# Mutating a nanobody against a winged helix-turn-helix regulator

Target, a winged helix-turn-helix transcriptional regulator from Phaeocystidibacter marisrubri (possibly one domain of it): MICYAPFNFTSDSPKSGIETQIIDFLEKNPNSDAHTIAASIDYSYASVSAKMSYLKRLGVVRVVDTVKVQFGRSRNLWAL

Starting nanobody, numbered sequentially along the chain: DVQLVESGGGLVQAGGSLRLSCAASGFTDDGPAMYWGRQAPGKGREWVSGILVVIDRTAYASSVKGRFTISRDNAKNTLYLQMNNLKPEDTALYYCVKVLRLKYRGGGYYAEKDYWGQGTQVTVSS

The predicted pose of the binder on its target:
């Protein structure tokens, strides 16, 4: 037997915390790095980066790719 | 020891109301979601309503939307289901489910890993 339960959100609750804004942003803009997310939802990169680690552990978000940026550094690309 | 204990079921006439409760204990973290499922006699399990606790968002099966309200008391680690305007087709064993890990697929979240309670019986007579 399958124990899947789709969570189809029908309430647009105005509780607009950092986690909500991350999820709403990624729903519309998959494959974004944390810098892009932070700039778009007006939170610090440090705050967003910490939340991404937490949300990843719970399965709310996942890393789908990494891309190289300046000076040999890499950034994760995130999706739901 | 992890435990989910449902209560509040019973026999009620059509049009009546019941409030189900689910007390969670023994879990090492809160997890991202909880939901109610049900199983009517001779039928498969059906998802009823869920809450994505990480962002405090709720969802309902079309058959119960507008009649049932899911809620959670953060301080008591308790999940509720207020069931109004009950119909005979709502008769089922109702299960509380705690999600331990989510997976996003097809525009929604699914329980990848979960824990089920023993259930509480709801019987709606006509």

All structures and binding effects here are computed, not measured.

## Aspartate 30 to isoleucine, valine 54 to isoleucine, leucine 102 to glutamate

For predicted binding, these mutations are strongly detrimental, leaving no reliable pose. In the starting design, our baseline, binder Asp30 and Val54 make little contact, while Leu102 in CDR3 rests against target Phe7 and shares a backbone hydrogen bond with target Leu58. A charge may suit that oily spot poorly.

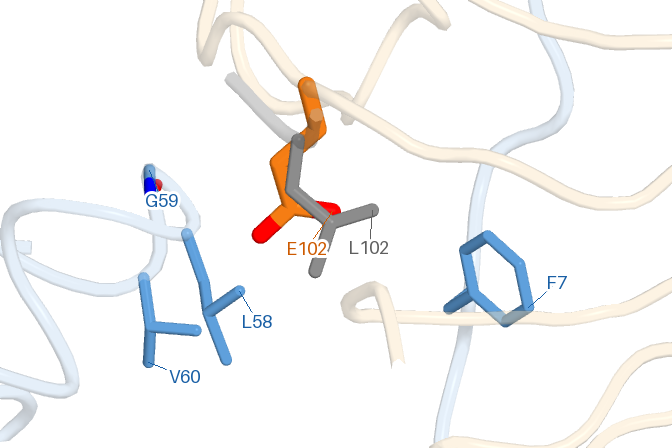
Binder leucine 102 (gray) to glutamate (orange), overlaid on the baseline pose near target Phe7 and Leu58 (blue). These views use one predicted model apiece and draw its polar contacts as dashes; a bond that most other predictions lack is treated as absent in the text.

## Arginine 57 to aspartate, alanine 59 to glycine

Judged against the baseline, this variant's modelled hold is far looser. In CDR2, binder Arg57 lies against target Phe9 and forms a salt bridge with target Asp24, which aspartate would likely repel. Glycine also removes the binder methyl group that meets target Phe7 and Asn8.

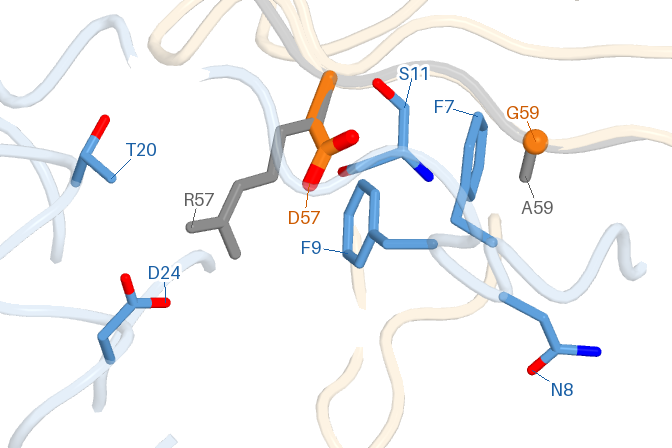
Binder arginine 57 to aspartate and alanine 59 to glycine, overlaid near target Phe7, Phe9 and Asp24.

## Arginine 101 to lysine, tyrosine 109 to aspartate

This variant is predicted to bind much less tightly than the baseline. In CDR3, binder Arg101 touches target Gly59, while binder Tyr109 contacts target Phe7, Phe9 and Val60 and hydrogen-bonds to the Phe7 and Val60 backbones. Lysine keeps its charge, so trading the ring for a short acid seems the likelier cost.

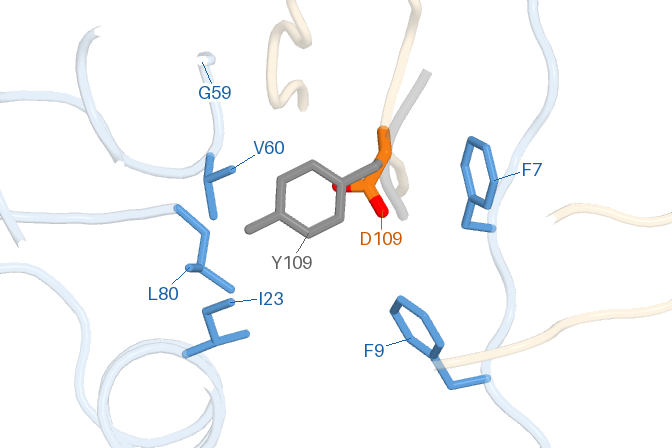
Binder tyrosine 109 to aspartate, overlaid near target Phe7, Phe9 and Val60.

## Arginine 101 to tyrosine, leucine 102 to aspartate, tyrosine 109 to serine

The prediction flags this variant as probably far looser than the baseline. Binder positions 102 and 109 both lose hydrophobic side chains that cover target Phe7. Serine retains a hydroxyl, but probably cannot reach the backbone of target Val60.

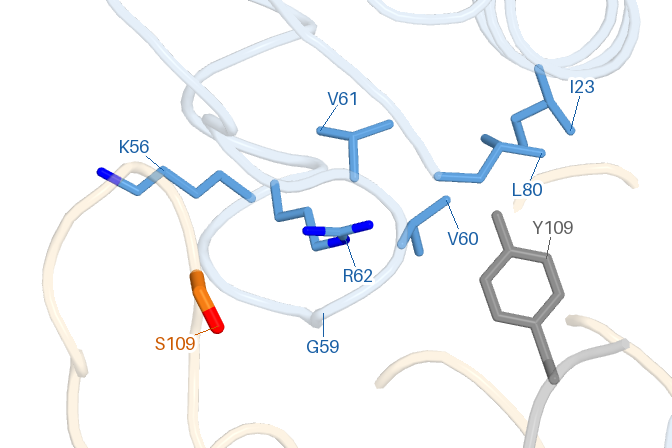
Binder tyrosine 109 to serine, overlaid near target Ile23 and Val60.

## Tyrosine 35 to isoleucine, isoleucine 55 to phenylalanine

The predicted grip neither tightens nor loosens appreciably, so the baseline stays. Binder position 35 in CDR1 exchanges target Ala5 and Phe7 for Tyr4. Binder Phe55 in CDR2 keeps target Glu19 and Ile23, loses Thr20 and reaches Leu55 and Val60. Binder Leu52 switches from target Phe9 to Phe7, and binder Tyr110 loses target Pro6. Gains and losses appear to cancel.

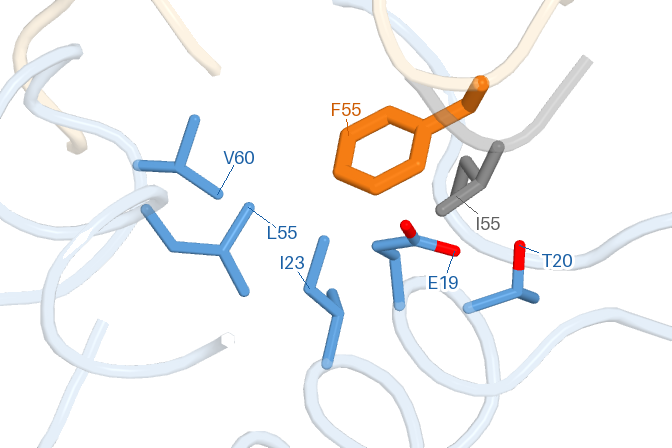
Binder isoleucine 55 to phenylalanine, beside target Glu19, Ile23, Leu55 and Val60.

## Glycine 50 to alanine, isoleucine 51 to leucine

For predicted binding, this CDR2 pair is beneficial, and it becomes the baseline. Binder Gly50 only grazes target Phe7, whereas alanine settles against both Phe7 and Phe9, plausibly filling a small hydrophobic gap. Binder position 51 stays marginal, although its contribution cannot be separated.

Binder Trp47, Arg57 and Ala59 gain contacts with target Pro6, Ser11 and Phe9, respectively, while binder Ala33 and Tyr109 stop packing against target Phe7.

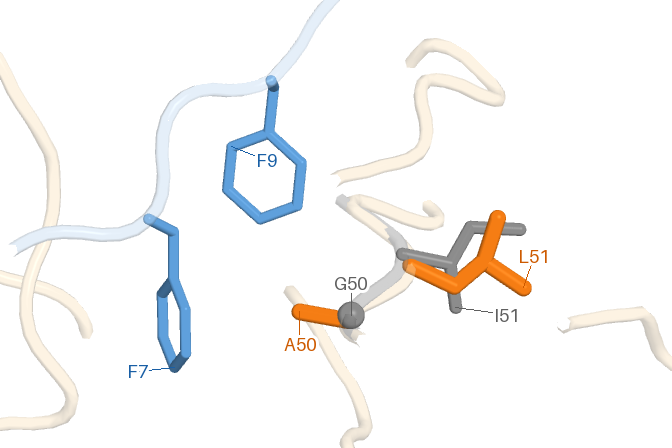
Binder glycine 50 to alanine and isoleucine 51 to leucine, beside target Phe7 and Phe9.

## Proline 32 to isoleucine, leucine 102 to lysine, glycine 106 to aspartate

Against the new baseline, this variant's computed hold is much looser. Binder Gly106 has no lasting contact, but Pro32 in CDR1 and Leu102 both engage target Leu58. Losing proline's rigidity or placing a charge beside target Phe7 could each explain the drop.

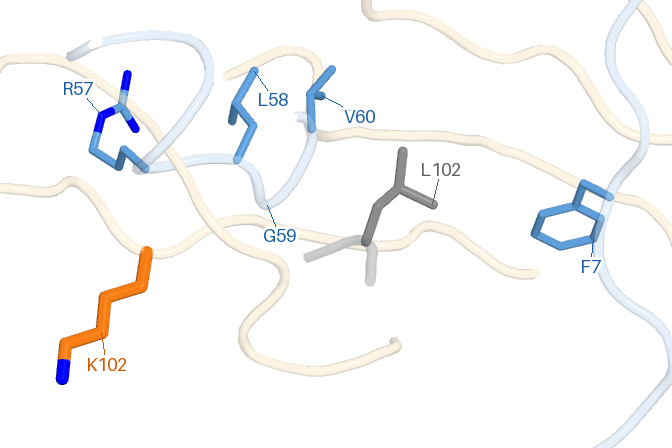
Binder leucine 102 to lysine, overlaid near target Phe7 and Leu58.

## Alanine 50 to glycine, glycine 108 to aspartate, tyrosine 109 to phenylalanine

This variant is expected to bind far less tightly, and no dependable pose emerges. The binder gives up its new methyl at 50, adds an acid at 108 beside target Pro6 and Phe7, and loses the Tyr109 hydroxyl that presumably bonds to target Val60.

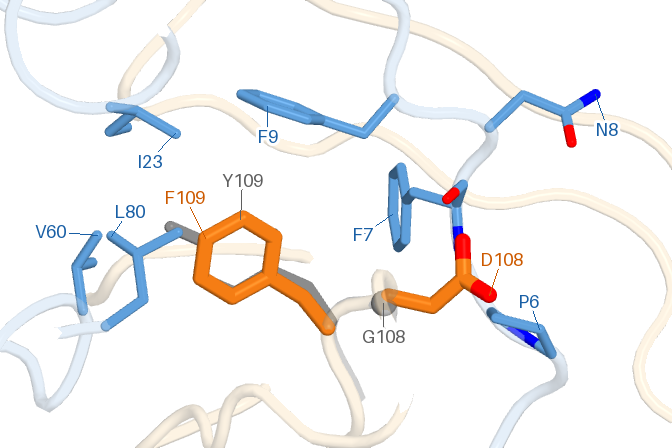
Binder tyrosine 109 to phenylalanine and glycine 108 to aspartate, near target Pro6, Phe7 and Val60.

## Leucine 51 to isoleucine, tyrosine 109 to tryptophan, aspartate 114 to alanine

Modelling flags this variant as probably much looser than the baseline. Binder Leu51 and Asp114 merely brush the target, which directs suspicion to binder position 109. Tryptophan lacks the hydroxyl and may be too bulky beside target Phe9 and Val60.

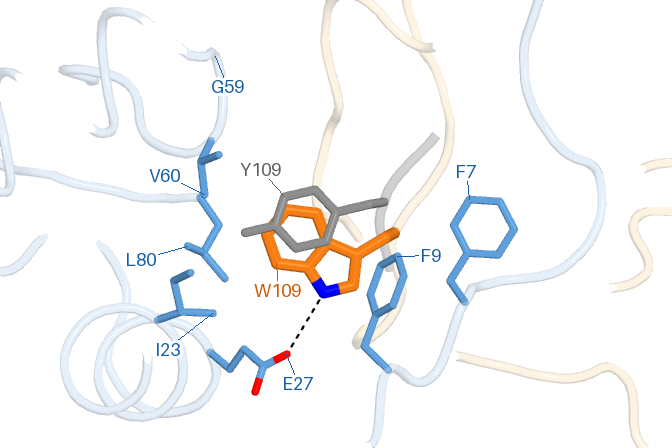
Binder tyrosine 109 to tryptophan, near target Phe7, Phe9 and Val60.

## Tyrosine 35 to valine, isoleucine 55 to tyrosine, leucine 102 to serine

The predicted grip loosens sharply. Binder Tyr35 and Leu102 both lean on target Phe7, and smaller side chains may leave it uncovered. Similar mutations at binder positions 35 and 55 are tolerated together above, which points tentatively to Ser102.

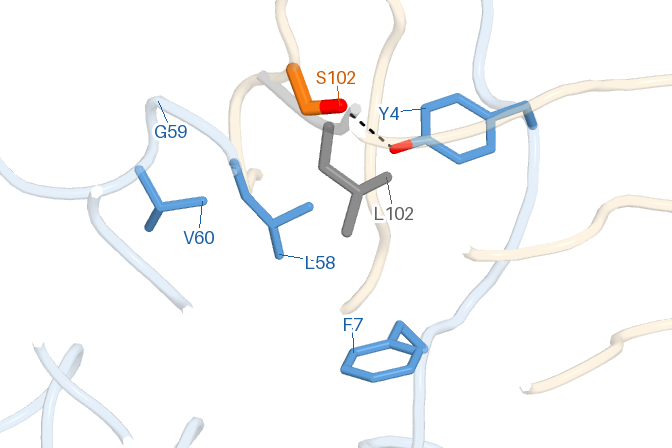
Binder leucine 102 to serine, near target Phe7 and Leu58.

## Proline 32 to arginine, alanine 59 to valine, tyrosine 104 to phenylalanine

For computed binding, these mutations are highly detrimental. Binder Pro32 meets target Leu58, binder Ala59 meets target Phe7, Asn8 and Phe9, and binder Tyr104 in CDR3 meets target Leu80. Phenylalanine preserves the ring, so crowding by valine or arginine is the more plausible cause.

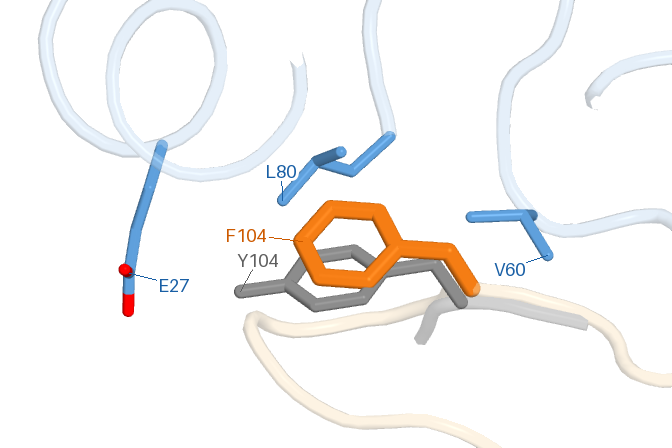
Binder tyrosine 104 to phenylalanine, overlaid near target Val60 and Leu80.

## Isoleucine 55 to glutamine, arginine 101 to methionine, tyrosine 104 to threonine

Compared with the baseline, the modelled hold is far looser. Polar glutamine replaces the binder's hydrophobic contact with the target helix at Glu19, Thr20 and Ile23. Methionine cannot reproduce binder Arg101's hydrogen bond to the backbone of target Arg57, and threonine may fall short of target Leu80.

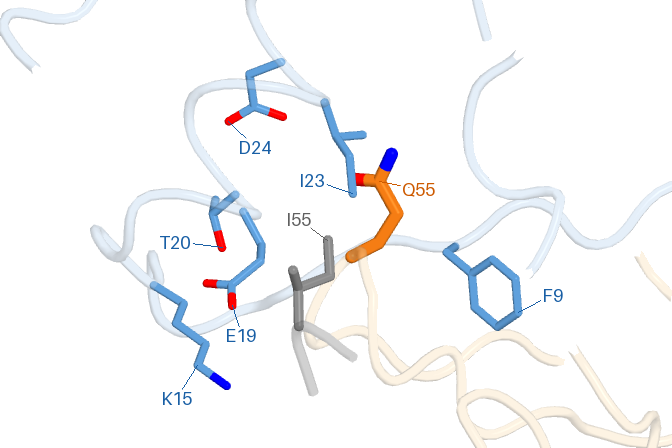
Binder isoleucine 55 to glutamine, overlaid near target Glu19, Thr20 and Ile23.

## Alanine 50 to glycine, leucine 102 to phenylalanine, lysine 113 to phenylalanine

This variant is predicted to bind much less tightly than the baseline. Binder Lys113 has no persistent contact. Binder Phe102 stays hydrophobic but may fit poorly beside target Phe7, though the simultaneous loss of the methyl at 50 clouds that reading.

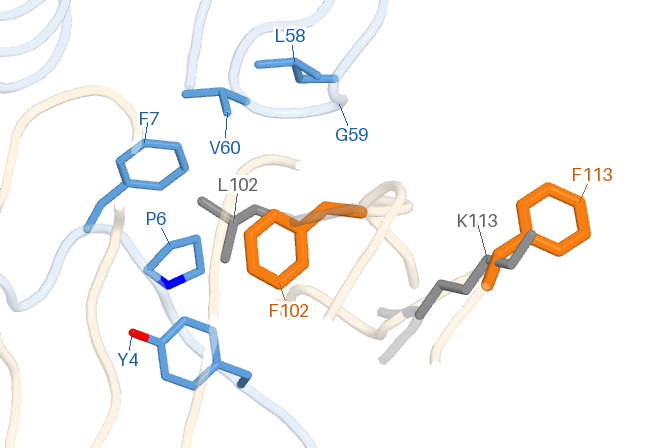
Binder leucine 102 and lysine 113 to phenylalanine, with target Tyr4, Phe7 and Leu58.

## Tyrosine 35 to histidine, arginine 105 to tyrosine, alanine 111 to proline

The prediction flags this variant as probably tighter, and it becomes the baseline. Binder His35 keeps tyrosine's contact with target Phe7 and adds Tyr4. In CDR3, binder Pro111 presses against both rings, where alanine only skims Phe7. Binder position 105 goes from no stable contact to brushing target Pro6.

Binder framework residues Trp47 and Trp116 also gain target Tyr4, while Trp47 loses target Pro6. Enclosing Tyr4 may explain the improvement, but no single mutation can claim it.

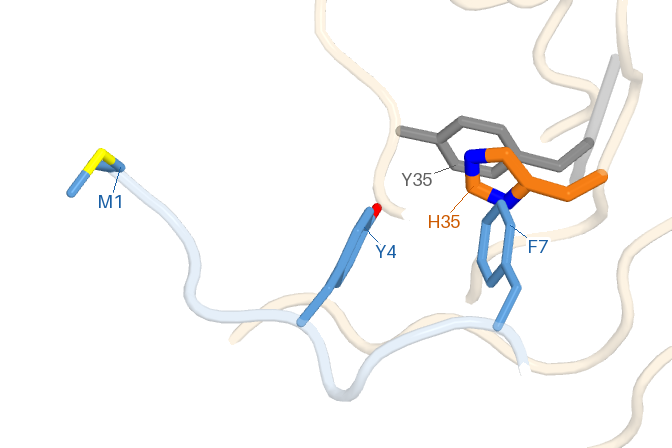
Binder tyrosine 35 to histidine, beside target Tyr4 and Phe7.

## Arginine 57 to isoleucine, threonine 58 to tyrosine, glycine 108 to aspartate

The computed grip loosens greatly. Binder Arg57 now forms salt bridges with target Asp24 and Glu27, which isoleucine cannot make. Tyrosine might disturb binder Thr58's backbone hydrogen bonds with target Thr10, and aspartate may crowd target Pro6, Phe7 and Asn8.

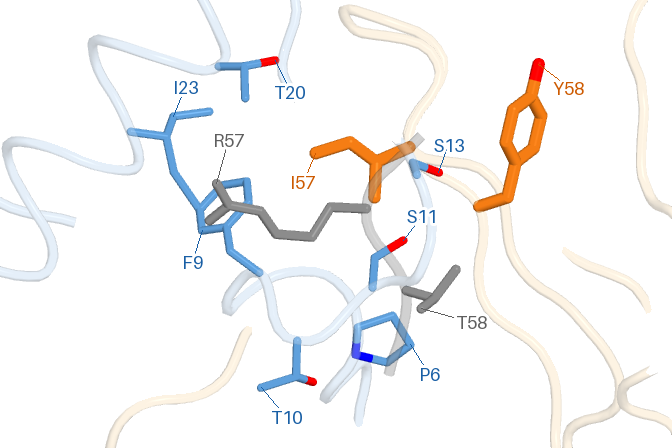
Binder arginine 57 to isoleucine and threonine 58 to tyrosine, near target Phe9, Thr10 and Ser11.

## Isoleucine 55 to leucine, tyrosine 109 to phenylalanine, tyrosine 110 to phenylalanine

For predicted binding, these conservative mutations are severely detrimental. Leucine reshapes the binder's contact with the target helix, and binder position 110 keeps a ring for target Ala5 and Pro6. Losing binder Tyr109's hydrogen bond to target Val60 is a plausible cause, though untested alone.

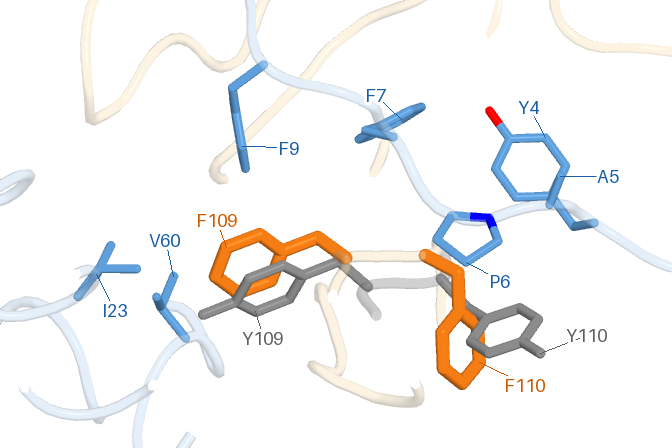
Binder tyrosines 109 and 110 to phenylalanine, near target Pro6, Phe7 and Val60.

## The best design and what the target favors

The best design carries His35, Ala50, Leu51, Tyr105 and Pro111. It is predicted to bind far better than the start, with moderate confidence in its interface.

Final sequence: DVQLVESGGGLVQAGGSLRLSCAASGFTDDGPAMHWGRQAPGKGREWVSALLVVIDRTAYASSVKGRFTISRDNAKNTLYLQMNNLKPEDTALYYCVKVLRLKYYGGGYYPEKDYWGQGTQVTVSS

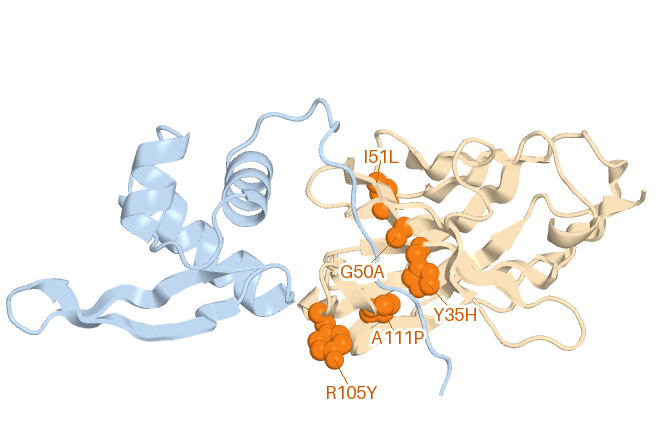
The final complex, with the target pale blue, the binder pale orange and mutated side chains as orange spheres.

The predictions favor close packing around the target's aromatic loop residues Tyr4, Phe7 and Phe9. The binder supplies small alanines at 50 and 59, compact rings at His35 and Pro111, Trp47, and leucine at 102. They also favor Tyr109 for packing and hydrogen bonding at target Val60, Arg57 opposite target Asp24 and Glu27, and a hydrophobic side chain at 55 against target Ile23.

Every variant replacing binder Arg57, Leu102 or Tyr109 fares far worse in the models, although always alongside other mutations. The predictions therefore favor preserving those three, avoiding new charges beside target Phe7, and filling the small gaps around the target's rings.